Biochemist: The target is a bacterial aspartate kinase, with this sequence: MSGKIECGGLTRRENLVLVELRGFAPLAGHRRNVLKRFGDYAIPLCYLTVGWDADDAENLSICLSRADLERAEPLLAMLSTEIAPRRVVTWHPVTILTVYGPHFLERYGLANEFIATLADHRLTVLSICSSVNSVSFVVHERDVETTVHALSERFNWPD

The starting design is an 85-residue minibinder: MSEREKLAKEIKEKIGELPDDKEEALRLAREASKNMNFEEVKKVAGYFFIVATSEGEYSEEEKKEAEKFYDVLVEIAEEKAEEEQ

Co-folded model of the target and the binder:
């Protein structure tokens, strides 16, 4: 146990779908329209990231429950014609792993240690988001146990 | 099997392989979906959209086929939405 980085906890949100809408016109209207449509259809989003690529195009990544996928499918199909992204990629089933704890503000470089651990084990991270108190990352369900095992070699958390 | 999977199978059985010519593909898809309403066509388009955009579950041939179906069915869904207004 000595030498491991202490964390406050690890949570899993399983049975999700990650949808990446890549390369659409960089206007707030498109992003708002997507989010409004999911809201109007009462489809909760468990994960959301927004970014810009080198061509000034906007990218949007969202996760929804696999239980909502059948309802979301026609919405996604029709939205894609309206937004005309250069690429849409979906991944399922995926899991969001979130590591958090009261010591993140006291421990410089914790996110780097998570990323380095994943890279050292050559694990694929589909998306990552961090805050001052947590790091969340999306992995394919088949990689969850391997990812948790790899993390447990350098990190410790209460059960 | 889910409803949208059953509907997608029916469409594929009626059409077989979609031709590359867009107008002929639309003609075949309109005939195969003539008894479907807007919501049903939208569900099938959504099914093929997910197959076409999925990573790691489908062959490139399956994804390409799904993309062809998605392209024509989303257009047909828009036509049916206007007709049902």
């Amino acid at each position: 146990m000595s030498g491991k980085i202490e964390c406050g906890g690890l949570t899993r949100r399983e049975n999700l779908v990650l949808v990446e809408l890549r390369g659409f016109a960089p206007l707030a209207g498109h992003r708002r329209n997507v989010l409004k449509r999911f809201g109007d259809y009462a489809i909760p989003l468990c994960y959301l990231t927004v970014g810009w690529d080198a061509d000034d195009a906007e990218n949007l990544s969202i996760c929804l429950s696999r239980a909502d996928l059948e309802r979301a499918e026609p919405l996604l199909a029709m939205l894609s014609t309206e937004i005309a992204p250069r690429r849409v990629v979906t991944w399922h089933p995926v899991t969001i792993l979130t590591v958090y704890g009261p010591h993140f503000l006291e421990r410089y470089g914790l996110a780097n240690e998570f990323i380095a651990t994943l890279a050292d084990h050559r694990l694929t991270v589909l998306s990552i988001c961090s805050s001052v108190n947590s790091v969340s990352f999306v992995v394919h369900e088949r990689d969850v146990e391997t990812t948790v095992h790899a993390l447990s070699e350098r990190f410790n958390w209460p059960d | 099997m889910s409803e949208r999977e059953k509907l997608a199978k029916e469409i594929k059985e009626k059409i077989g392989e979609l031709p590359d010519d867009k107008e002929e593909a639309l003609r075949l898809a309109r005939e195969a979906s003539k008894n479907m309403n807007f919501e049903e066509v939208k569900k099938v388009a959504g099914y093929f959209f997910i197959v076409a955009t999925s990573e790691g579950e489908y062959s490139e041939e399956e994804k390409k086929e799904a993309e062809k179906f998605y392209d024509v069915l989303v257009e047909i869904a828009e036509e049916k939405a206007e007709e049902e207004q």

How does it sit?

Structural biologist: All the structures and binding effects here are computed, and none is measured. The binder's third helix lies against a target helix and strand, with Phe49 on the target's Leu76, Ala77, Ser80 and Val88, and Ile50 on its Leu69 and Glu73. Binder residues Thr53, Ser54 and Glu55 hydrogen-bond to Thr90 in that strand. The fourth helix covers the target's Ala77, Met78 and Thr81, while Arg4 in the first reaches its Glu70 and Glu73. The starting design is our baseline until another improves on it.

Biochemist: What does Y47W do in the third helix?

Structural biologist: It is strongly disfavored by the calculation. The binder's Tyr47 only grazes the target's Glu73, yet with tryptophan no reliable complex emerges. So faint a contact doesn't explain that, though the larger ring may be hard to accommodate.

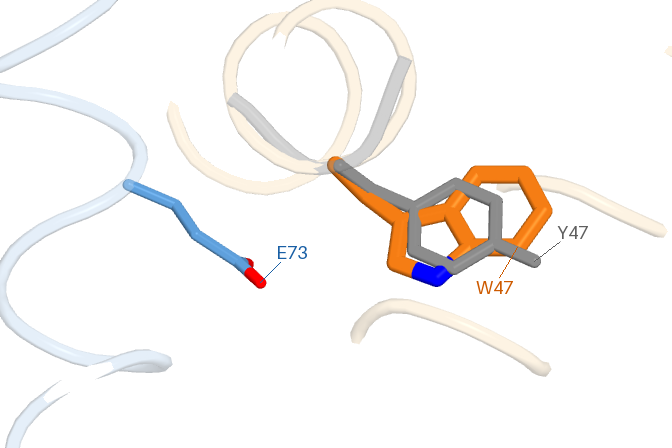
Y47W beside the target's Glu73, with the old side chain gray, the new one orange and target residues blue. These views use one predicted model apiece and draw its polar contacts as dashes; the discussion ignores those that don't recur across predictions.

Biochemist: And E57H, in the loop after that helix?

Structural biologist: Predicted affinity is higher. The binder's Glu57 hardly reaches the target's His92, whereas histidine rests against it and hydrogen-bonds to its backbone. A ring that offers both a flat face and polar nitrogens seems to suit this spot. This design becomes the baseline.

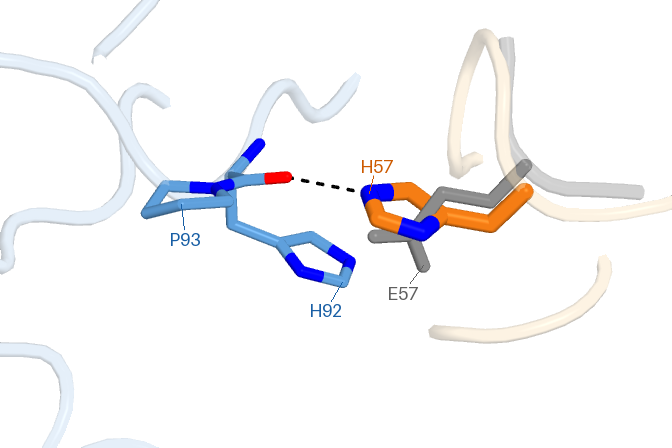
E57H with the target's His92 and Pro93.

Biochemist: What about A77S in the binder's fourth helix?

Structural biologist: That is predicted to diminish binding. The binder's Ala77 sits against the target's Met78, but serine scarcely touches it, and the binder's Lys42 loses its contact with that methionine too. A hydroxyl is probably a poorer neighbor for this greasy side chain than a plain methyl.

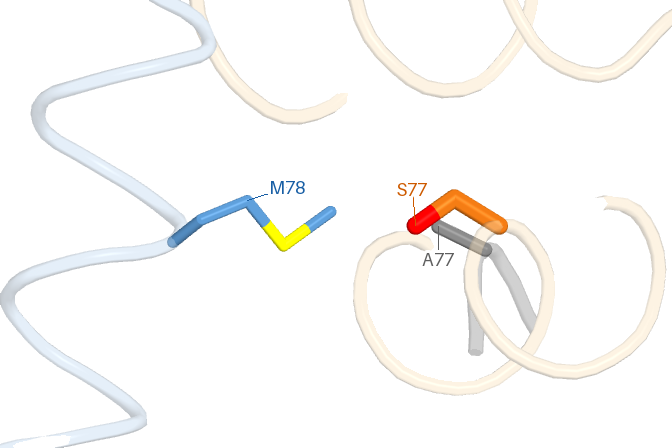
A77S next to the target's Met78.

Biochemist: How does G46K in the third helix fare?

Structural biologist: It is expected to be a much weaker binder. The binder's Gly46 lightly brushes the target's Glu73, Pro74 and Ala77, and the lysine version cannot be placed with confidence. Glycine probably lets the helices approach closely, leaving no room for a long side chain, even with an opposite charge nearby.

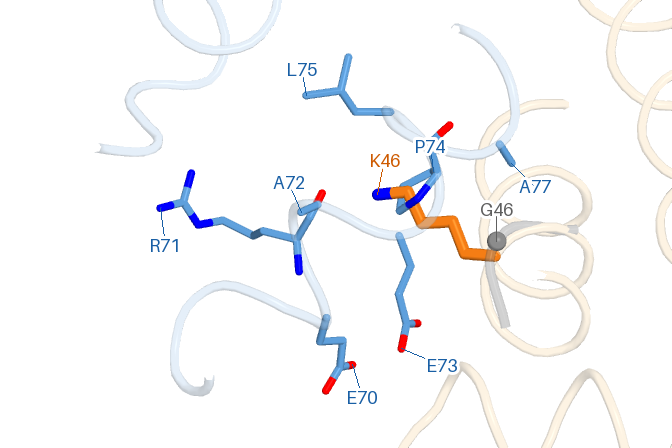
G46K laid onto the baseline's pose, with target residues Glu70 to Leu75 and Ala77.

Biochemist: What happens with R4V in the first helix?

Structural biologist: Predicted affinity is lower. The binder's Arg4 lies along the target's Glu70 and forms a salt bridge with its Glu73. Valine barely reaches the former and cannot bond to the latter, so the likely cost is leaving this acidic patch without a polar partner.

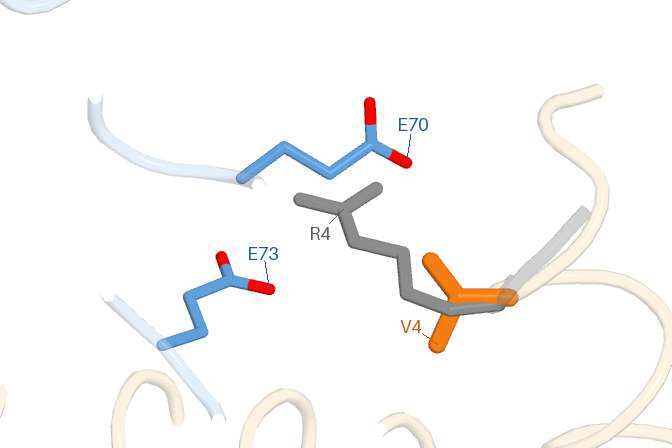
R4V facing the target's Glu70 and Glu73.

Biochemist: And E55D in the loop?

Structural biologist: It is predicted to be very damaging. In the baseline, the binder's Glu55 rests on the target's Val89 and Trp91, pairs backbone to backbone with Thr90, and makes a salt bridge to Arg87. Aspartate yields no dependable pose. It keeps the charge but is one carbon shorter, which suggests that reach and packing matter here.

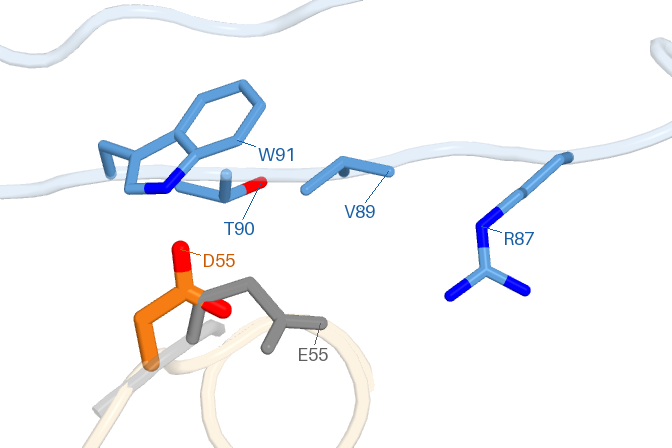
E55D laid onto the baseline's pose, with the target's Arg87, Val89, Thr90 and Trp91.

Biochemist: What comes of A45E in the third helix?

Structural biologist: The calculation disfavors it heavily. The binder's Ala45 just skims the target's Ala77, and with glutamate the model finds no convincing arrangement. A longer, charged side chain may fit badly in that nonpolar space, or it may disturb the binder's own packing.

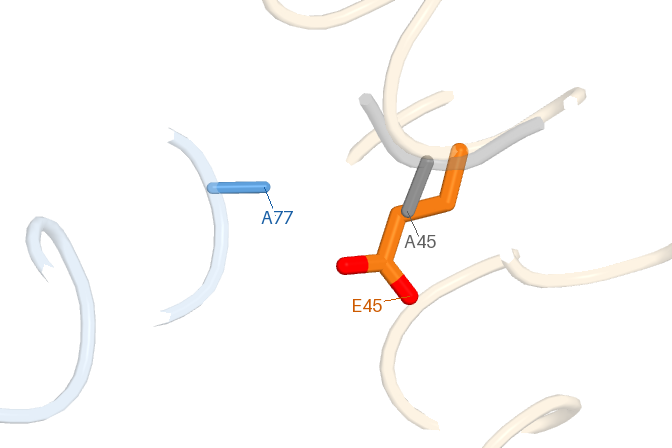
A45E near the target's Ala77.

Biochemist: How about S54Y, at the start of the loop?

Structural biologist: Predicted affinity is far lower. In the baseline, the binder's Ser54 hydrogen-bonds to the target's His92, while the tyrosine design has no trustworthy binding mode. Both residues carry a hydroxyl, but tyrosine holds it much farther out, on a ring that probably crowds the end of the target's strand.

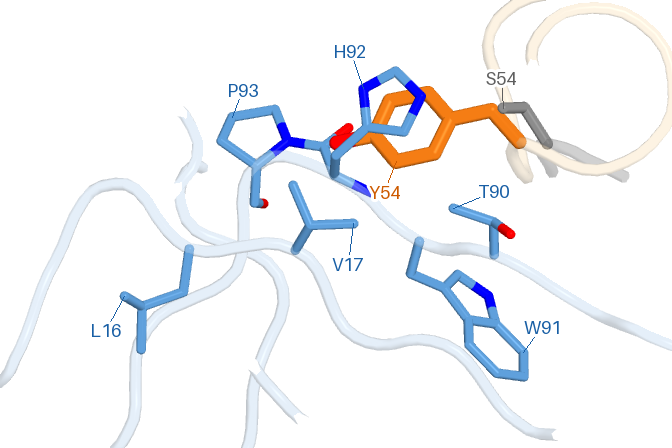
S54Y laid onto the baseline's pose, with the target's Leu16, Val17 and Thr90 to Pro93.

Biochemist: What does I50K do in the third helix?

Structural biologist: It is expected to be a weaker binder. The binder's Ile50 contacts the target's Leu69 and Glu73, and lysine keeps only Glu73, without a salt bridge. Other contacts shift: the binder's Arg4 gains a salt bridge to the target's Glu70, while its Tyr70 loses a hydrogen bond to the target's Ala77. Giving up the hydrophobic contact with the leucine plausibly contributes to the drop.

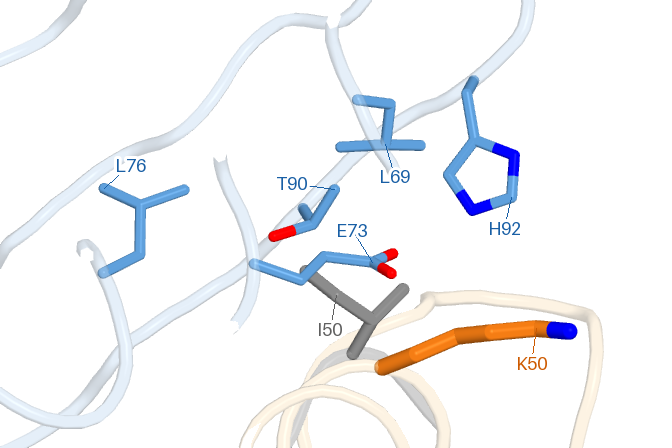
I50K among the target's Leu69, Glu73, Leu76, Thr90 and His92.

Biochemist: And T53R, at the end of that helix?

Structural biologist: That is predicted to diminish binding sharply. The binder's Thr53 nestles against the target's Val88 and hydrogen-bonds to Thr90, including a link between their backbones. With arginine the pose becomes uncertain. Backbone pairing needs a close approach, which a compact threonine allows and a long, charged arginine probably obstructs.

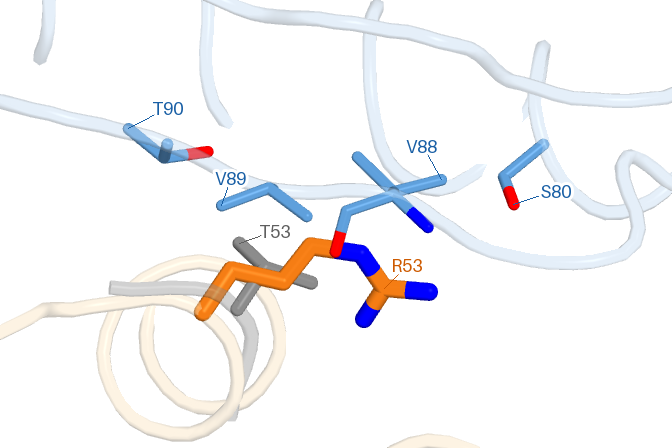
T53R laid onto the baseline's pose, with the target's Ser80, Val88, Val89 and Thr90.

Biochemist: How does F49Y in the third helix turn out?

Structural biologist: It is strongly disfavored by the calculation. The binder's Phe49 fills the space between the target's Leu76, Ala77, Ser80 and Val88, and tyrosine gives no reliable complex. The only addition is a hydroxyl at the ring's tip, so I infer that this largely hydrophobic pocket cannot satisfy a polar group there.

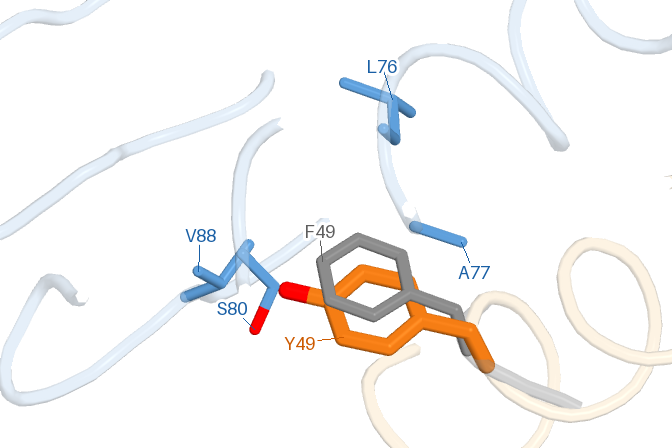
F49Y with the target's Leu76, Ala77, Ser80 and Val88.

Biochemist: What about R4I in the first helix?

Structural biologist: Predicted affinity is much lower. Isoleucine keeps contact with the target's Glu70, and the binder's Ser2 gains a hydrogen bond to that residue, but Arg4's salt bridge to the target's Glu73 is gone. Like valine, it offers the carboxylate no partner. The contacts don't show why it fares worse than valine.

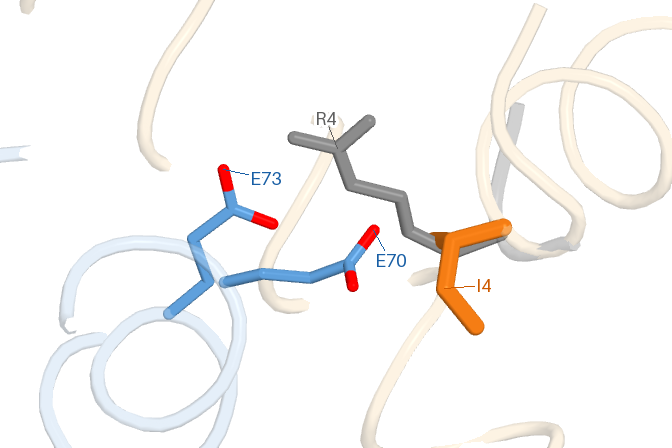
R4I beside the target's Glu70 and Glu73.

Biochemist: And F49K, back in the third helix?

Structural biologist: It is predicted to be severely damaging. The phenylalanine ring that meets the target's Leu76, Ala77, Ser80 and Val88 gives way to a flexible, charged chain, and the design no longer settles into a credible pose. Burying that charge without an acidic partner would presumably be costly.

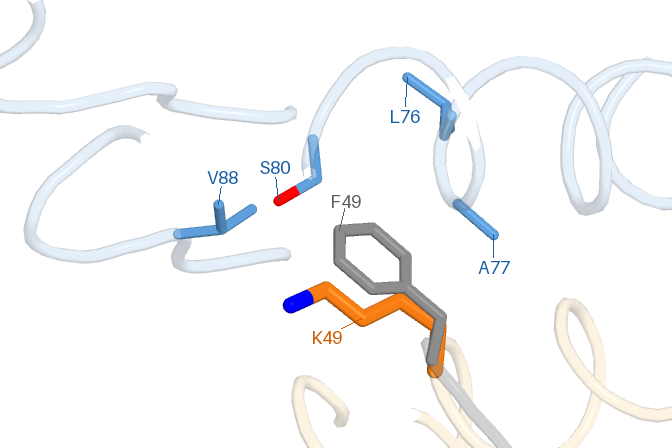
F49K laid onto the baseline's pose, with the target's Leu76, Ala77, Ser80 and Val88.

Biochemist: What does Y70E do in the binder's fourth helix?

Structural biologist: It is predicted to boost binding. The binder's Tyr70 leans on the target's Ala77 and hydrogen-bonds to its backbone, whereas glutamate only grazes that alanine and Thr81. Meanwhile, the binder's Val74 gains contact with the target's Ala77, and its Ser54 with His92. Removing the ring may let its neighbors settle closer, though the glutamate's own contacts don't explain the gain. The new baseline carries E57H and Y70E.

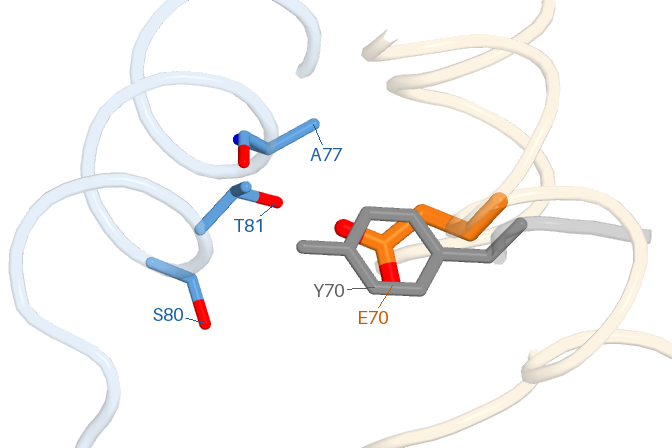
Y70E near the target's Ala77, Ser80 and Thr81.

Biochemist: How does F49W in the third helix compare?

Structural biologist: It is expected to be a weaker binder than the baseline. Like the binder's Phe49, tryptophan contacts the target's Leu76, Ala77 and Val88. It also reaches Val19 and Thr90 and hydrogen-bonds to Ser80, while nearby binder residues gain contacts with Thr90. These additions don't account for the decline. The pocket apparently admits a larger, mostly nonpolar ring, but phenylalanine may match its shape better.

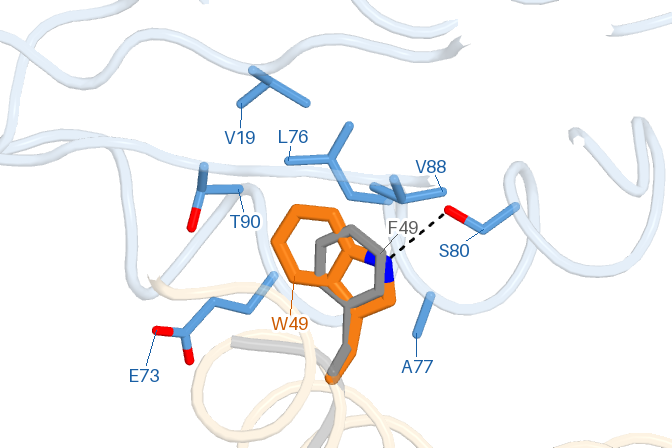
F49W among the target's Val19, Glu73, Leu76, Ala77, Ser80, Val88 and Thr90.

Biochemist: What happens with R4N in the first helix?

Structural biologist: The calculation favors it. In place of Arg4's salt bridge, asparagine hydrogen-bonds to the target's Glu73 and to the backbone of its Glu70. The binder's Ser2 and Glu3 also engage that Glu70, although its Glu55 loses the salt bridge to the target's Arg87 and its Ser54 no longer packs against His92. Taken with valine and isoleucine, this suggests the position needs a hydrogen-bond donor and can do without a charge. R4N joins the baseline.

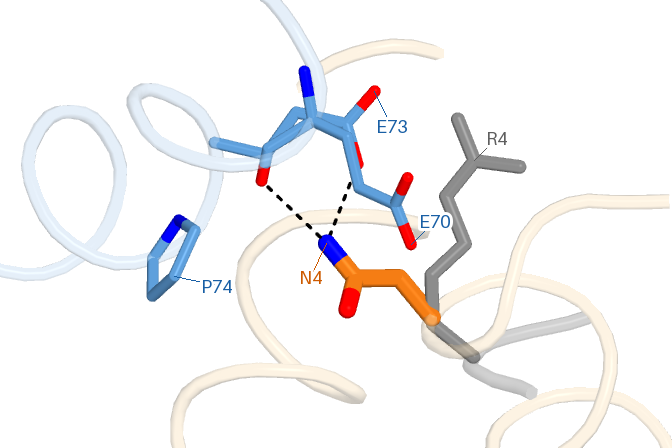
R4N with the target's Glu70, Glu73 and Pro74.

Biochemist: And S54N in the loop?

Structural biologist: Predicted affinity falls steeply. Asparagine keeps the serine's hydrogen bond to the target's His92 and adds bonds to Thr90, and the binder's Glu55 regains Arg87. However, the binder's His57 loses a hydrogen bond to His92, and its Ala77 loses contact with the target's Met78. This exchange doesn't readily explain so large a drop, but together with tyrosine it suggests that side chains larger than serine fit poorly.

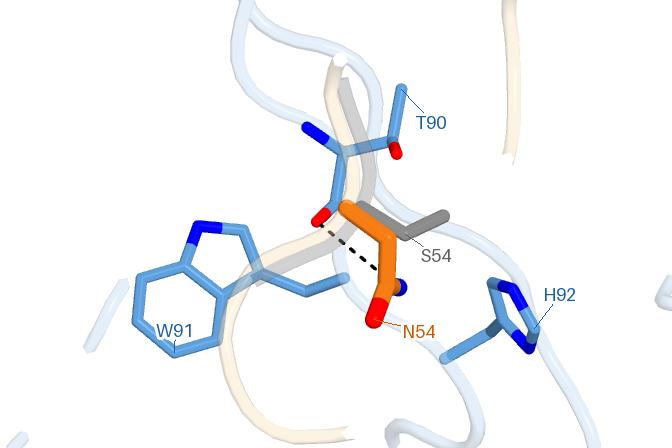
S54N beside the target's Thr90, Trp91 and His92.

Biochemist: Which design is best overall?

Structural biologist: The one combining R4N, E57H and Y70E. Its modelled interface is confident, and it is expected to be a much stronger binder than the starting design. Its sequence is: MSENEKLAKEIKEKIGELPDDKEEALRLAREASKNMNFEEVKKVAGYFFIVATSEGHYSEEEKKEAEKFEDVLVEIAEEKAEEEQ

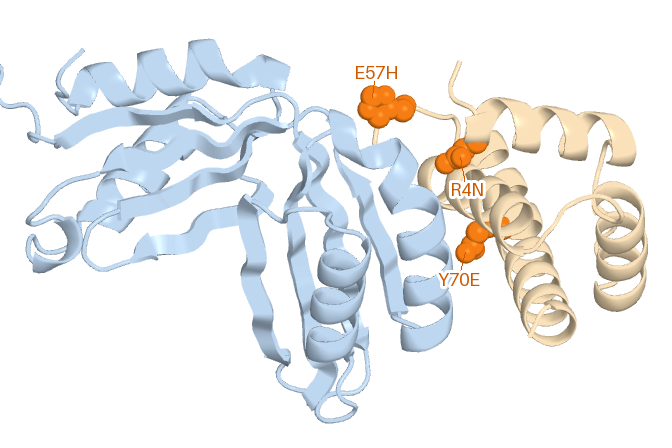
The final complex, with the target pale blue, the binder pale orange and the side chains that differ from the start as orange spheres.

Biochemist: So what does this target want from a binder?

Structural biologist: The predictions favor a hydrophobic center, with the binder's Phe49 between the target's Leu76 and Val88, Ile50 on its Leu69, and Val74 and Ala77 on its Met78. Along the target's strand, they favor compact, polar Thr53 and Ser54, with Glu55 long enough to lie across the target's Val89 and Trp91. At the edges, they prefer histidine at binder position 57 for the target's His92, a hydrogen-bond donor such as asparagine at position 4 for its acidic patch, and glutamate over tyrosine at position 70.

They disfavor long, charged replacements for the binder's Ala45, Gly46 and Thr53, extra bulk at positions 47 and 54, branched hydrophobic residues at 4, and a shorter acid at 55. Added polarity at 49, 50 or 77 is also predicted to cost affinity. Extra contacts alone are a poor guide, since both F49W and S54N add some and are still predicted to bind more weakly.